# Side-chain swaps in an antibody Fv against dihydrolipoamide succinyltransferase

Carboxylates and threonine hydroxyls are comfortable in water, and a binder that covers them has to make up for the water it displaces. That was the problem posed by this site on the dihydrolipoamide succinyltransferase component (E2) from Gammaproteobacteria, where loops and strands mix acidic and polar side chains with a few aliphatic ones.

Target sequence: MSSVDILVPDLPESVADATVATWHKKPGDAVVRDEVLVEIETDKVVLEVPASADGILDAVLEDEGTTVTSRQILGRPA

Starting Fv: VH: QVQLVQSGAEVKKPGASVKVSCKAFGYTFTKHVIHWVRQAPGQGLEWVGRIWPKRDRTKYAQKFQGRVTMTRDTSISTAYMELSRLRSDDTAVYYCARKSNILGSNAFDVWGQGTMVTVSS VL: DIQMTQSPSSVSASVGDRVTIACRASQDIDNNLNWYQQRPGKAPQLLIYAASNLQSGVPSRFSGSGSGTDFTLTINSLQPEDFATYYCQQEWSSPATFGGGTKLEIK

Co-folded model of the target and the binder:
Amino acid sequence: MSSVDILVPDLPESVADATVATWHKKPGDAVVRDEVLVEIETDKVVLEVPASADGILDAVLEDEGTTVTSRQILGRPA
Amino acid sequence: QVQLVQSGAEVKKPGASVKVSCKAFGYTFTKHVIHWVRQAPGQGLEWVGRIWPKRDRTKYAQKFQGRVTMTRDTSISTAYMELSRLRSDDTAVYYCARKSNILGSNAFDVWGQGTMVTVSS
Amino acid sequence: DIQMTQSPSSVSASVGDRVTIACRASQDIDNNLNWYQQRPGKAPQLLIYAASNLQSGVPSRFSGSGSGTDFTLTINSLQPEDFATYYCQQEWSSPATFGGGTKLEIK
Repeated sequence: MSSVDILVPDLPESVADATVATWHKKPGDAVVRDEVLVEIETDKVVLEVPASADGILDAVLEDEGTTVTSRQILGRPA
Repeated sequence: QVQLVQSGAEVKKPGASVKVSCKAFGYTFTKHVIHWVRQAPGQGLEWVGRIWPKRDRTKYAQKFQGRVTMTRDTSISTAYMELSRLRSDDTAVYYCARKSNILGSNAFDVWGQGTMVTVSS
Repeated sequence: DIQMTQSPSSVSASVGDRVTIACRASQDIDNNLNWYQQRPGKAPQLLIYAASNLQSGVPSRFSGSGSGTDFTLTINSLQPEDFATYYCQQEWSSPATFGGGTKLEIK
């Protein structure tokens, strides 16, 4: 039902680098299901990572500019 | 050879501003976040903030909010930190440091040599 | 913010000794703990990242361990060049925070 962790989505096989581009929320912010929380940039596209449920964003892990890979933890809901 | 080279020591009066430069060599400047860390004489390390050169995205420690500005010039692979309204407790060595891109690491793997900023009346 | 607490604040030791330095995070940081060495008058240098991984070029007498909130840096067979100040640090959750440092002095 609810996701405990906010994760990098599976990245396309051709991606050389993936980077946390923009966090739209900070710890303590309320979030609504399907609201975009963070954007992940690759050399081809920007991927949006939405909230899986309503709640409060408890932690932002992996700051903007951090190199990341598929399924890496980016944050935690409360 | 990967390195960060900083501008020279500065002596300032209270109320002035200082701008420290940090030039990157031997790597793609825009691929790494640059952090700024200071160390008062005889004291530990204190985070000031960071800039991501690719997107010009900054974040500052709360105690410096409103007094610090971090910028960069990607054409010369150089980051800058400007601290305004200086006071005597801003006397410190200011370091720039590069965040590692090794997966699973959030470490600062390359440091500049430091810039001593002395604030005295 | 995550506070990092180091102990001891200083230690005296002889060449050849085994030294351990502790670092505690105020909340769980998984394995996201880094160690730096700072020799007098020099910039810090990365020793260990992600709790236990030696940075390239760091001698194998250095090792790190721990996860969660409790971490340890160990120096086996202390050498003269190891007399320095050691800092733990996290930047998994912004802002980056450092321990207060442990000064290692020659006895």

All structures here were computed, and every effect on binding is a prediction drawn from them, with nothing measured. Binder residues are marked HC (heavy chain) or LC (light chain), and numbering runs sequentially along each chain instead of following an antibody scheme.

## Variant 1: HC K99->L

HC K99->L, placed in the starting design, seemed strongly unfavorable to predicted binding. The lysine, in CDR-H3, had lain against target T66 and hydrogen-bonded to it. With leucine, the Fv could not be placed reliably on the target. Leucine offers hydrocarbon surface but no donor or charge, so the lysine's amino group was probably what mattered. The starting design remained the current lead.

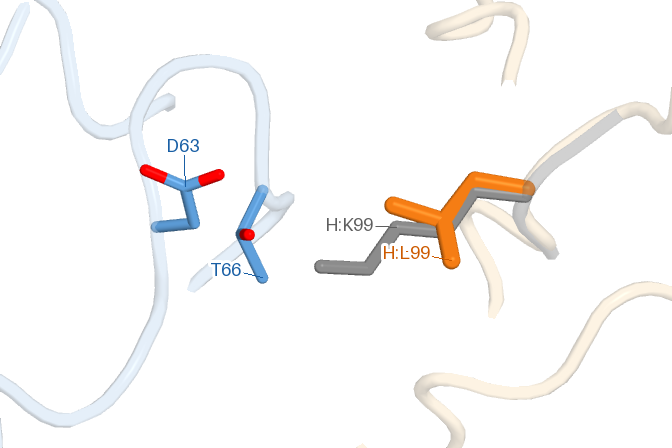
HC K99->L laid onto the earlier pose, with the old side chain gray, the new one orange, and target D63 and T66 blue. In every panel, a dashed line is a polar contact in that particular model; the text follows the consensus of the predictions, so the two can differ.

## Variant 2: HC R57->E

Per the model, HC R57->E probably lowered affinity for the target by a wide margin. This CDR-H2 arginine had formed a salt bridge with target E64, and the glutamate variant gave no trustworthy complex. Reversing the charge likely turned an attraction into a repulsion between carboxylates. The swap was dropped.

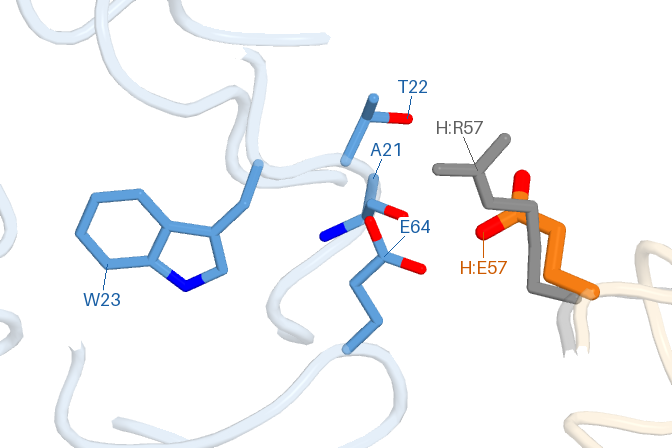
HC R57->E superimposed on the earlier pose, with target A21, T22, W23 and E64.

## Variant 3: HC V33->Q

In the HC V33->Q mutant, predicted binding was greatly diminished. The CDR-H1 valine had rested on target G65, whereas glutamine left the binding mode unresolved. Glycine lets a partner come right up to the backbone, and a longer, polar side chain may not have fitted so close an approach. Valine stayed.

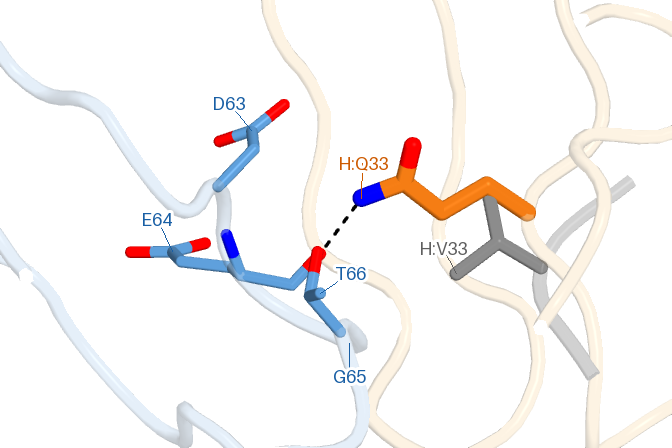
HC V33->Q beside target D63, E64, G65 and T66.

## Variant 4: HC L103->E

The binder was altered by HC L103->E, and its modelled grip loosened sharply. In CDR-H3, the leucine had covered target T67, V68 and T69. No dependable pose emerged with glutamate. A carboxylate is costly to bury against valine and threonine methyl groups, and the target's negative charge may have added to the penalty. The current lead was unchanged.

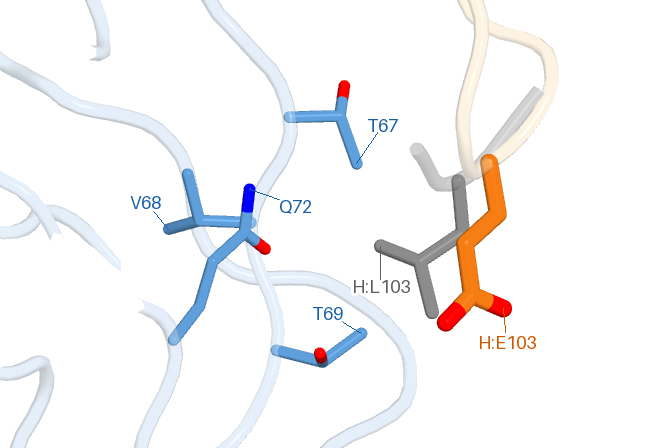
HC L103->E with target T67, V68, T69 and Q72.

## Variant 5: HC K54->N

With HC K54->N made, the binder was expected to bind far worse. The CDR-H2 lysine had been salt-bridged to target E41, and the asparagine variant found no convincing position on the target. Being shorter and neutral, asparagine presumably could not replace that ion pair. Lysine was kept.

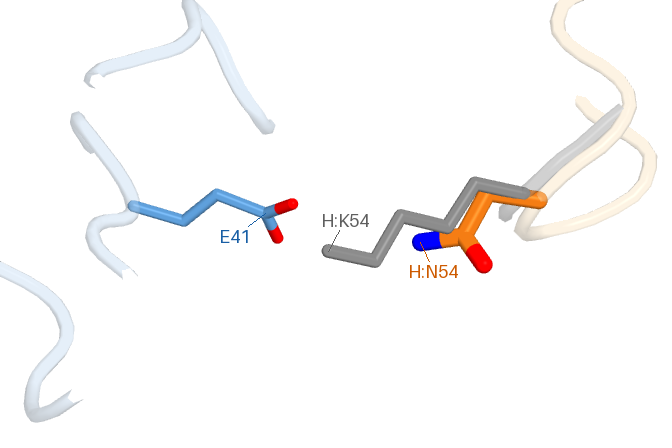
HC K54->N overlaid on the earlier pose, near target E41.

## Variant 6: HC R57->K

HC R57->K was evaluated, and this binder was predicted to bind more strongly than the current lead. Lysine preserved the arginine's salt bridge with target E64 and added hydrogen bonds to target T22 and the backbone of target A21. Together with the glutamate result, this suggested that the position needed a positive charge, and that the compact ammonium group fitted among the nearby oxygens better than guanidinium. The variant became the current lead.

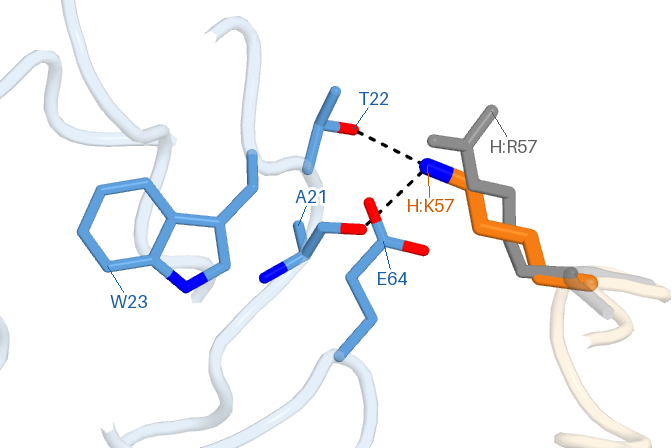
HC R57->K among target A21, T22, W23 and E64.

## Variant 7: LC W92->Y

Placed in the current lead, LC W92->Y appeared unfavorable to computed binding. The CDR-L3 tryptophan had leaned on target L61 and E62, with hydrogen bonding to E62 that included a backbone-to-backbone link. Tyrosine lay against target A59 and L61 and gave up the E62 contacts.

Elsewhere, HC W52 lost contact with target E41, and LC E91 no longer sat near the like charge of target D63. The smaller ring may have reseated the Fv, at a cost exceeding any relief from repulsion. The swap was not kept.

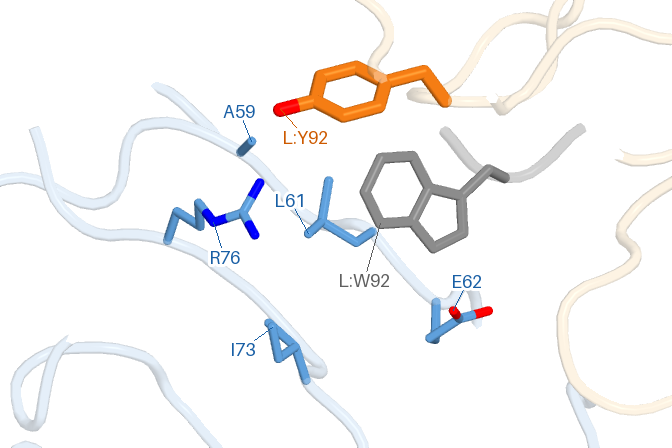
LC W92->Y with target A59, L61, E62, I73 and R76.

## Variant 8: HC L103->N

According to the model, HC L103->N probably reduced affinity. Where leucine had spread over target T67, V68 and T69, asparagine only grazed target T69 and Q72. LC W92 also traded its hydrogen bonds to target E62 for packing against target A59 and R76, and LC E91 was no longer close to target D63. Asparagine is near leucine in size, so its polarity was the likelier fault, as with glutamate. The current lead stood.

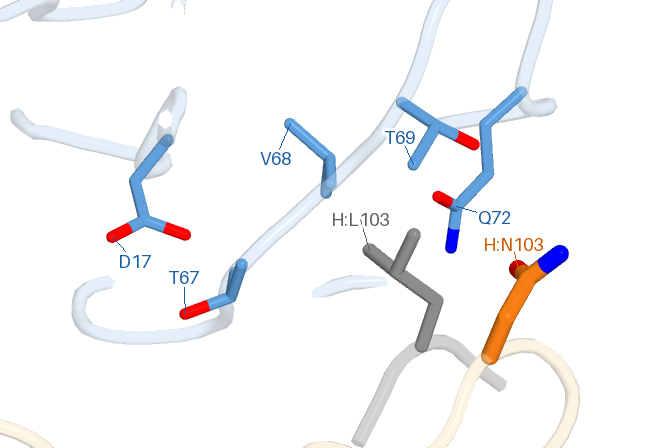
HC L103->N near target D17, T67, V68, T69 and Q72.

## Variant 9: LC W92->D

The LC W92->D mutant showed severely diminished binding in the prediction. Tryptophan had packed against target L61 and E62 and hydrogen-bonded to the latter, but aspartate yielded no credible arrangement of the complex. It removed the aromatic surface that tyrosine had partly retained and put an acid beside target E62, which could explain the larger loss. Tryptophan stayed.

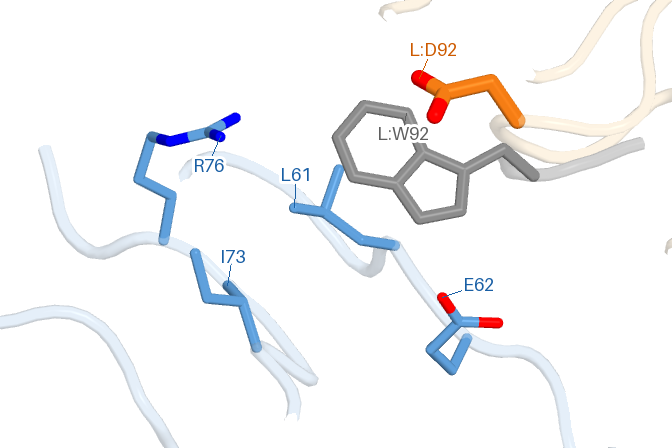
LC W92->D alongside target L61, E62, I73 and R76.

## Variant 10: HC R50->T

Altering the binder by HC R50->T greatly loosened its predicted hold. This CDR-H2 arginine had made salt bridges with the adjacent target acids D63 and E64. With threonine, the docking was too uncertain to interpret. A short, neutral side chain probably had neither the reach nor the charge to engage those acids, and the swap was discarded.

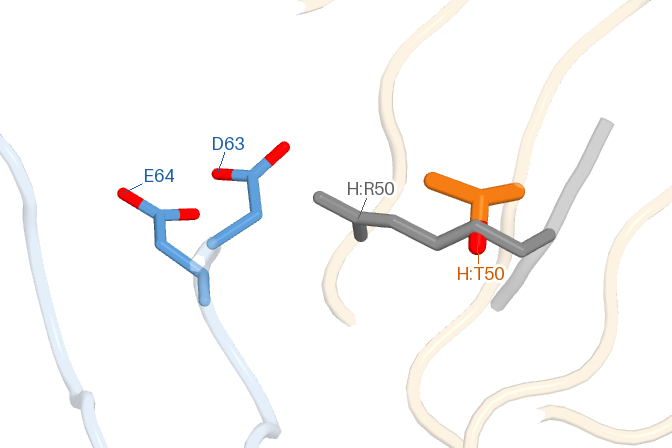
HC R50->T facing target D63 and E64.

## Variant 11: HC R50->K

Once HC R50->K was made, the binder was predicted to bind much worse. Lysine held the salt bridge with target D63 but lost the one with target E64. HC W52 also came off target E41, and LC W92 lost its backbone hydrogen bond to target E62. Charge alone was apparently insufficient, perhaps because a broad guanidinium group spans neighboring carboxylates more readily than an ammonium group does. Arginine was retained.

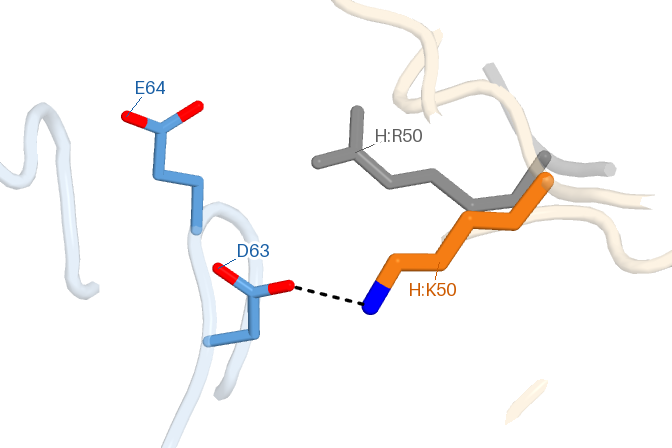
HC R50->K next to target D63 and E64.

## Variant 12: HC W52->S

On evaluation, HC W52->S gave far weaker computed binding than the current lead. The CDR-H2 tryptophan had stretched across target T19, V20, A21, E41, E64 and G65, and the serine variant had no well-defined pose. Serine could hardly fill the space of an indole ring, so the swap likely removed a surface joining separate stretches of the target chain. It was set aside.

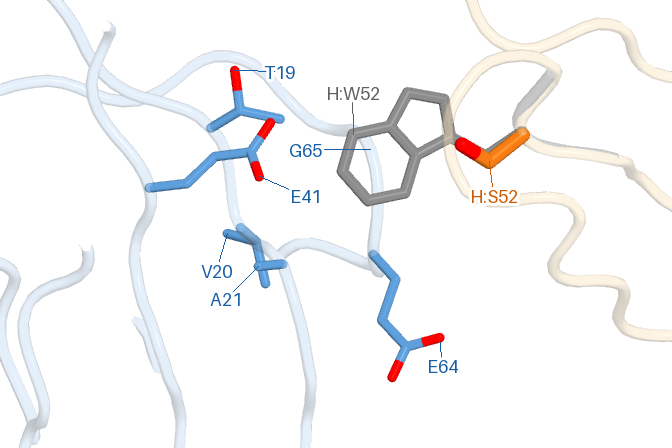
HC W52->S laid onto the earlier pose, with target T19, V20, A21, E41, E64 and G65.

## Variant 13: HC L103->V

HC L103->V, introduced into the current lead, seemed favorable to predicted binding. Leucine had touched target T67, V68 and T69, while valine touched T67 and T69, so the contacts did not explain the gain. Unlike glutamate and asparagine, valine kept the position nonpolar, and its less flexible side chain may have cost less to fix in place. This variant was carried forward as the current lead.

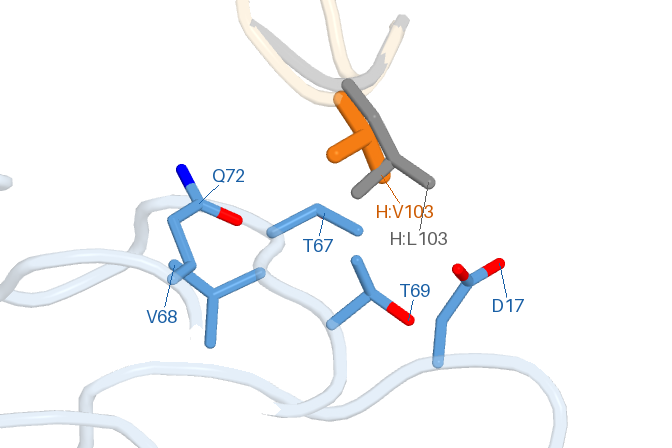
HC L103->V with target D17, T67, V68, T69 and Q72.

## Variant 14: HC K54->Y

Per the model, HC K54->Y probably caused a large drop in affinity. Tyrosine still reached target E41, but through a hydrogen bond in place of the lysine's salt bridge. A short neutral residue and a long one had now both fared badly here, which pointed to positive charge as the requirement. The current lead kept its lysine.

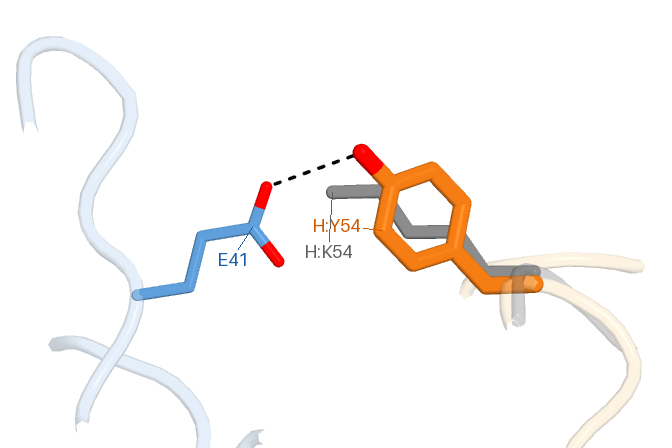
HC K54->Y beside target E41.

## Variant 15: LC N32->R

The binder was changed by LC N32->R, and its modelled grip tightened. The CDR-L1 asparagine had made no consistent contact with the target. Arginine lay along target L61, hydrogen-bonded to that residue's backbone and formed a salt bridge with target E62. Its length and charge plausibly engaged groups that asparagine could not.

The gain came even though HC K99 stopped packing against target T66 and HC N101 against target T67. LC E91 also ceased to sit near target D63, possibly easing a repulsion. The swap joined the current lead.

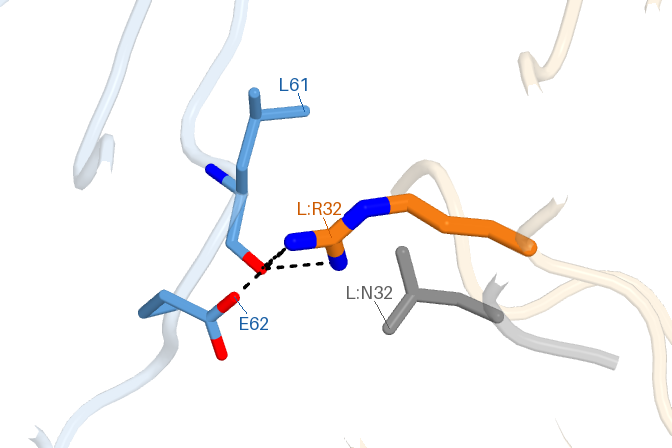
LC N32->R with target L61 and E62.

## Variant 16: HC V33->Y

Given HC V33->Y, the binder was expected to bind the target far worse. Valine's contact with target G65 gave way to a complex that could not be modelled with confidence. Tyrosine and glutamine differ in chemistry, but both are longer and more polar than valine, so the space probably suited only a small nonpolar group. The swap was rejected.

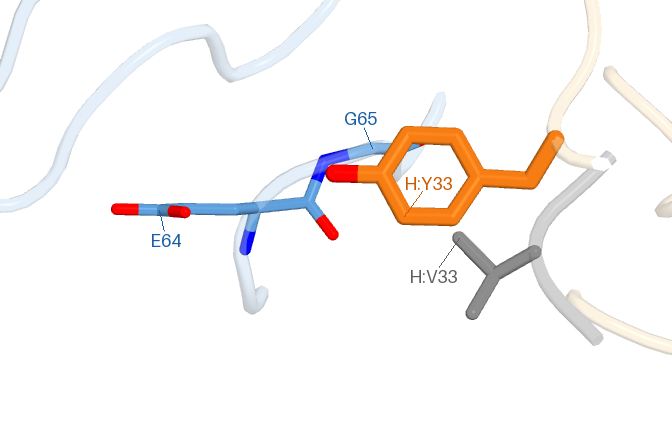
HC V33->Y near target E64 and G65.

## Variant 17: HC R50->N

HC R50->N was evaluated and was predicted to bind more weakly than the current lead. The salt bridges with target D63 and E64 disappeared, and asparagine made no lasting contact, although HC K57 now packed against target E64.

This again suggested that only arginine served both acids. The loss was milder than with threonine or lysine, but those swaps had been made in an earlier lead, so asparagine was not necessarily the better substitute. Arginine stayed.

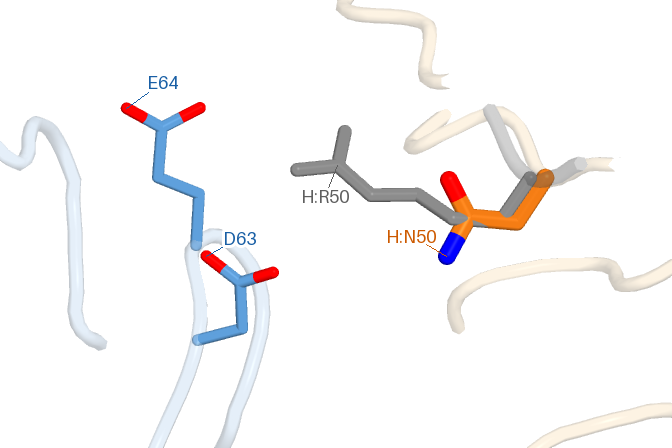
HC R50->N opposite target D63 and E64.

## Variant 18: HC R55->Y

In the current lead, HC R55->Y appeared unfavorable to modelled binding. The CDR-H2 arginine had formed a salt bridge with target E41. Tyrosine hydrogen-bonded to that glutamate and lay against it, and HC N106 gained a hydrogen bond to target T66. As at HC position 54, neutral contacts seemingly did not repay the lost ion pair, though the penalty was smaller here. The swap was not carried forward.

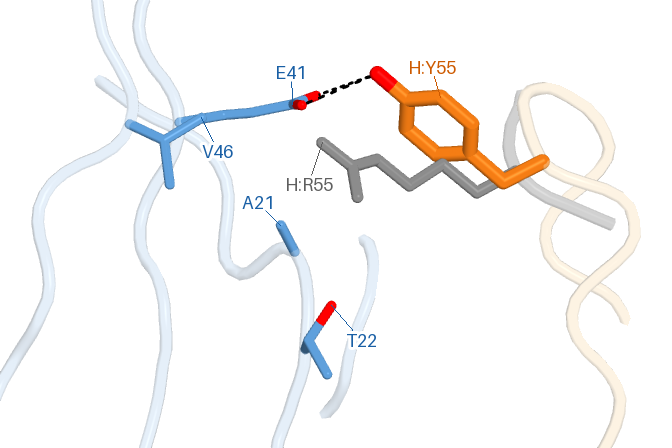
HC R55->Y among target A21, T22, E41 and V46.

## The design with HC R57->K, HC L103->V and LC N32->R

The best design of the series was variant 15, which carried these three swaps. It was predicted to bind far better than the starting Fv, and its interface was modelled with confidence.

Final Fv: VH: QVQLVQSGAEVKKPGASVKVSCKAFGYTFTKHVIHWVRQAPGQGLEWVGRIWPKRDKTKYAQKFQGRVTMTRDTSISTAYMELSRLRSDDTAVYYCARKSNIVGSNAFDVWGQGTMVTVSS VL: DIQMTQSPSSVSASVGDRVTIACRASQDIDNRLNWYQQRPGKAPQLLIYAASNLQSGVPSRFSGSGSGTDFTLTINSLQPEDFATYYCQQEWSSPATFGGGTKLEIK

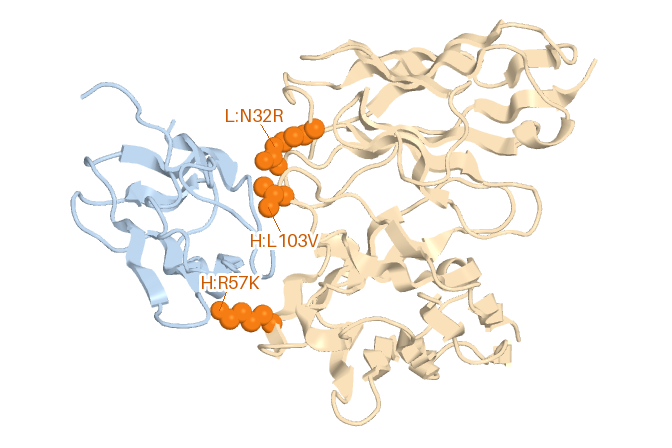
The whole final complex, with the target pale blue, the binder pale orange and the side chains that differ from the start as orange spheres.

## What this target wants from a binder

The predictions favored a positive partner for each acid along the interface. HC K54 and HC R55 paired with target E41, HC R50 with target D63 and E64, HC K57 with target E64, and LC R32 with target E62. The kind of cation mattered too. Arginine was preferred at HC 50, where it spanned adjacent acids, and lysine at HC 57, where it also reached target A21 and T22. HC K99, hydrogen-bonded to target T66, was much preferred to leucine. HC K59 met target D63 and HC N106 met target E62 in the final model, but neither was varied.

Among these charges, the predictions favored nonpolar side chains sized to the surface. Valine suited HC 33, over target G65, and HC 103, which lay on target T67 and V68 in the final model. Tryptophan suited the broader patches. HC W52 covered target T19 to A21, E64 and G65, while LC W92 ended up against target A59, L61 and R76, without its earlier hydrogen bonds to target E62.

The changes to avoid, on these predictions, were adding acids at the interface, neutralizing a salt-bridging residue even when a hydrogen bond remained, shrinking either tryptophan, enlarging HC 33 and making HC 103 polar.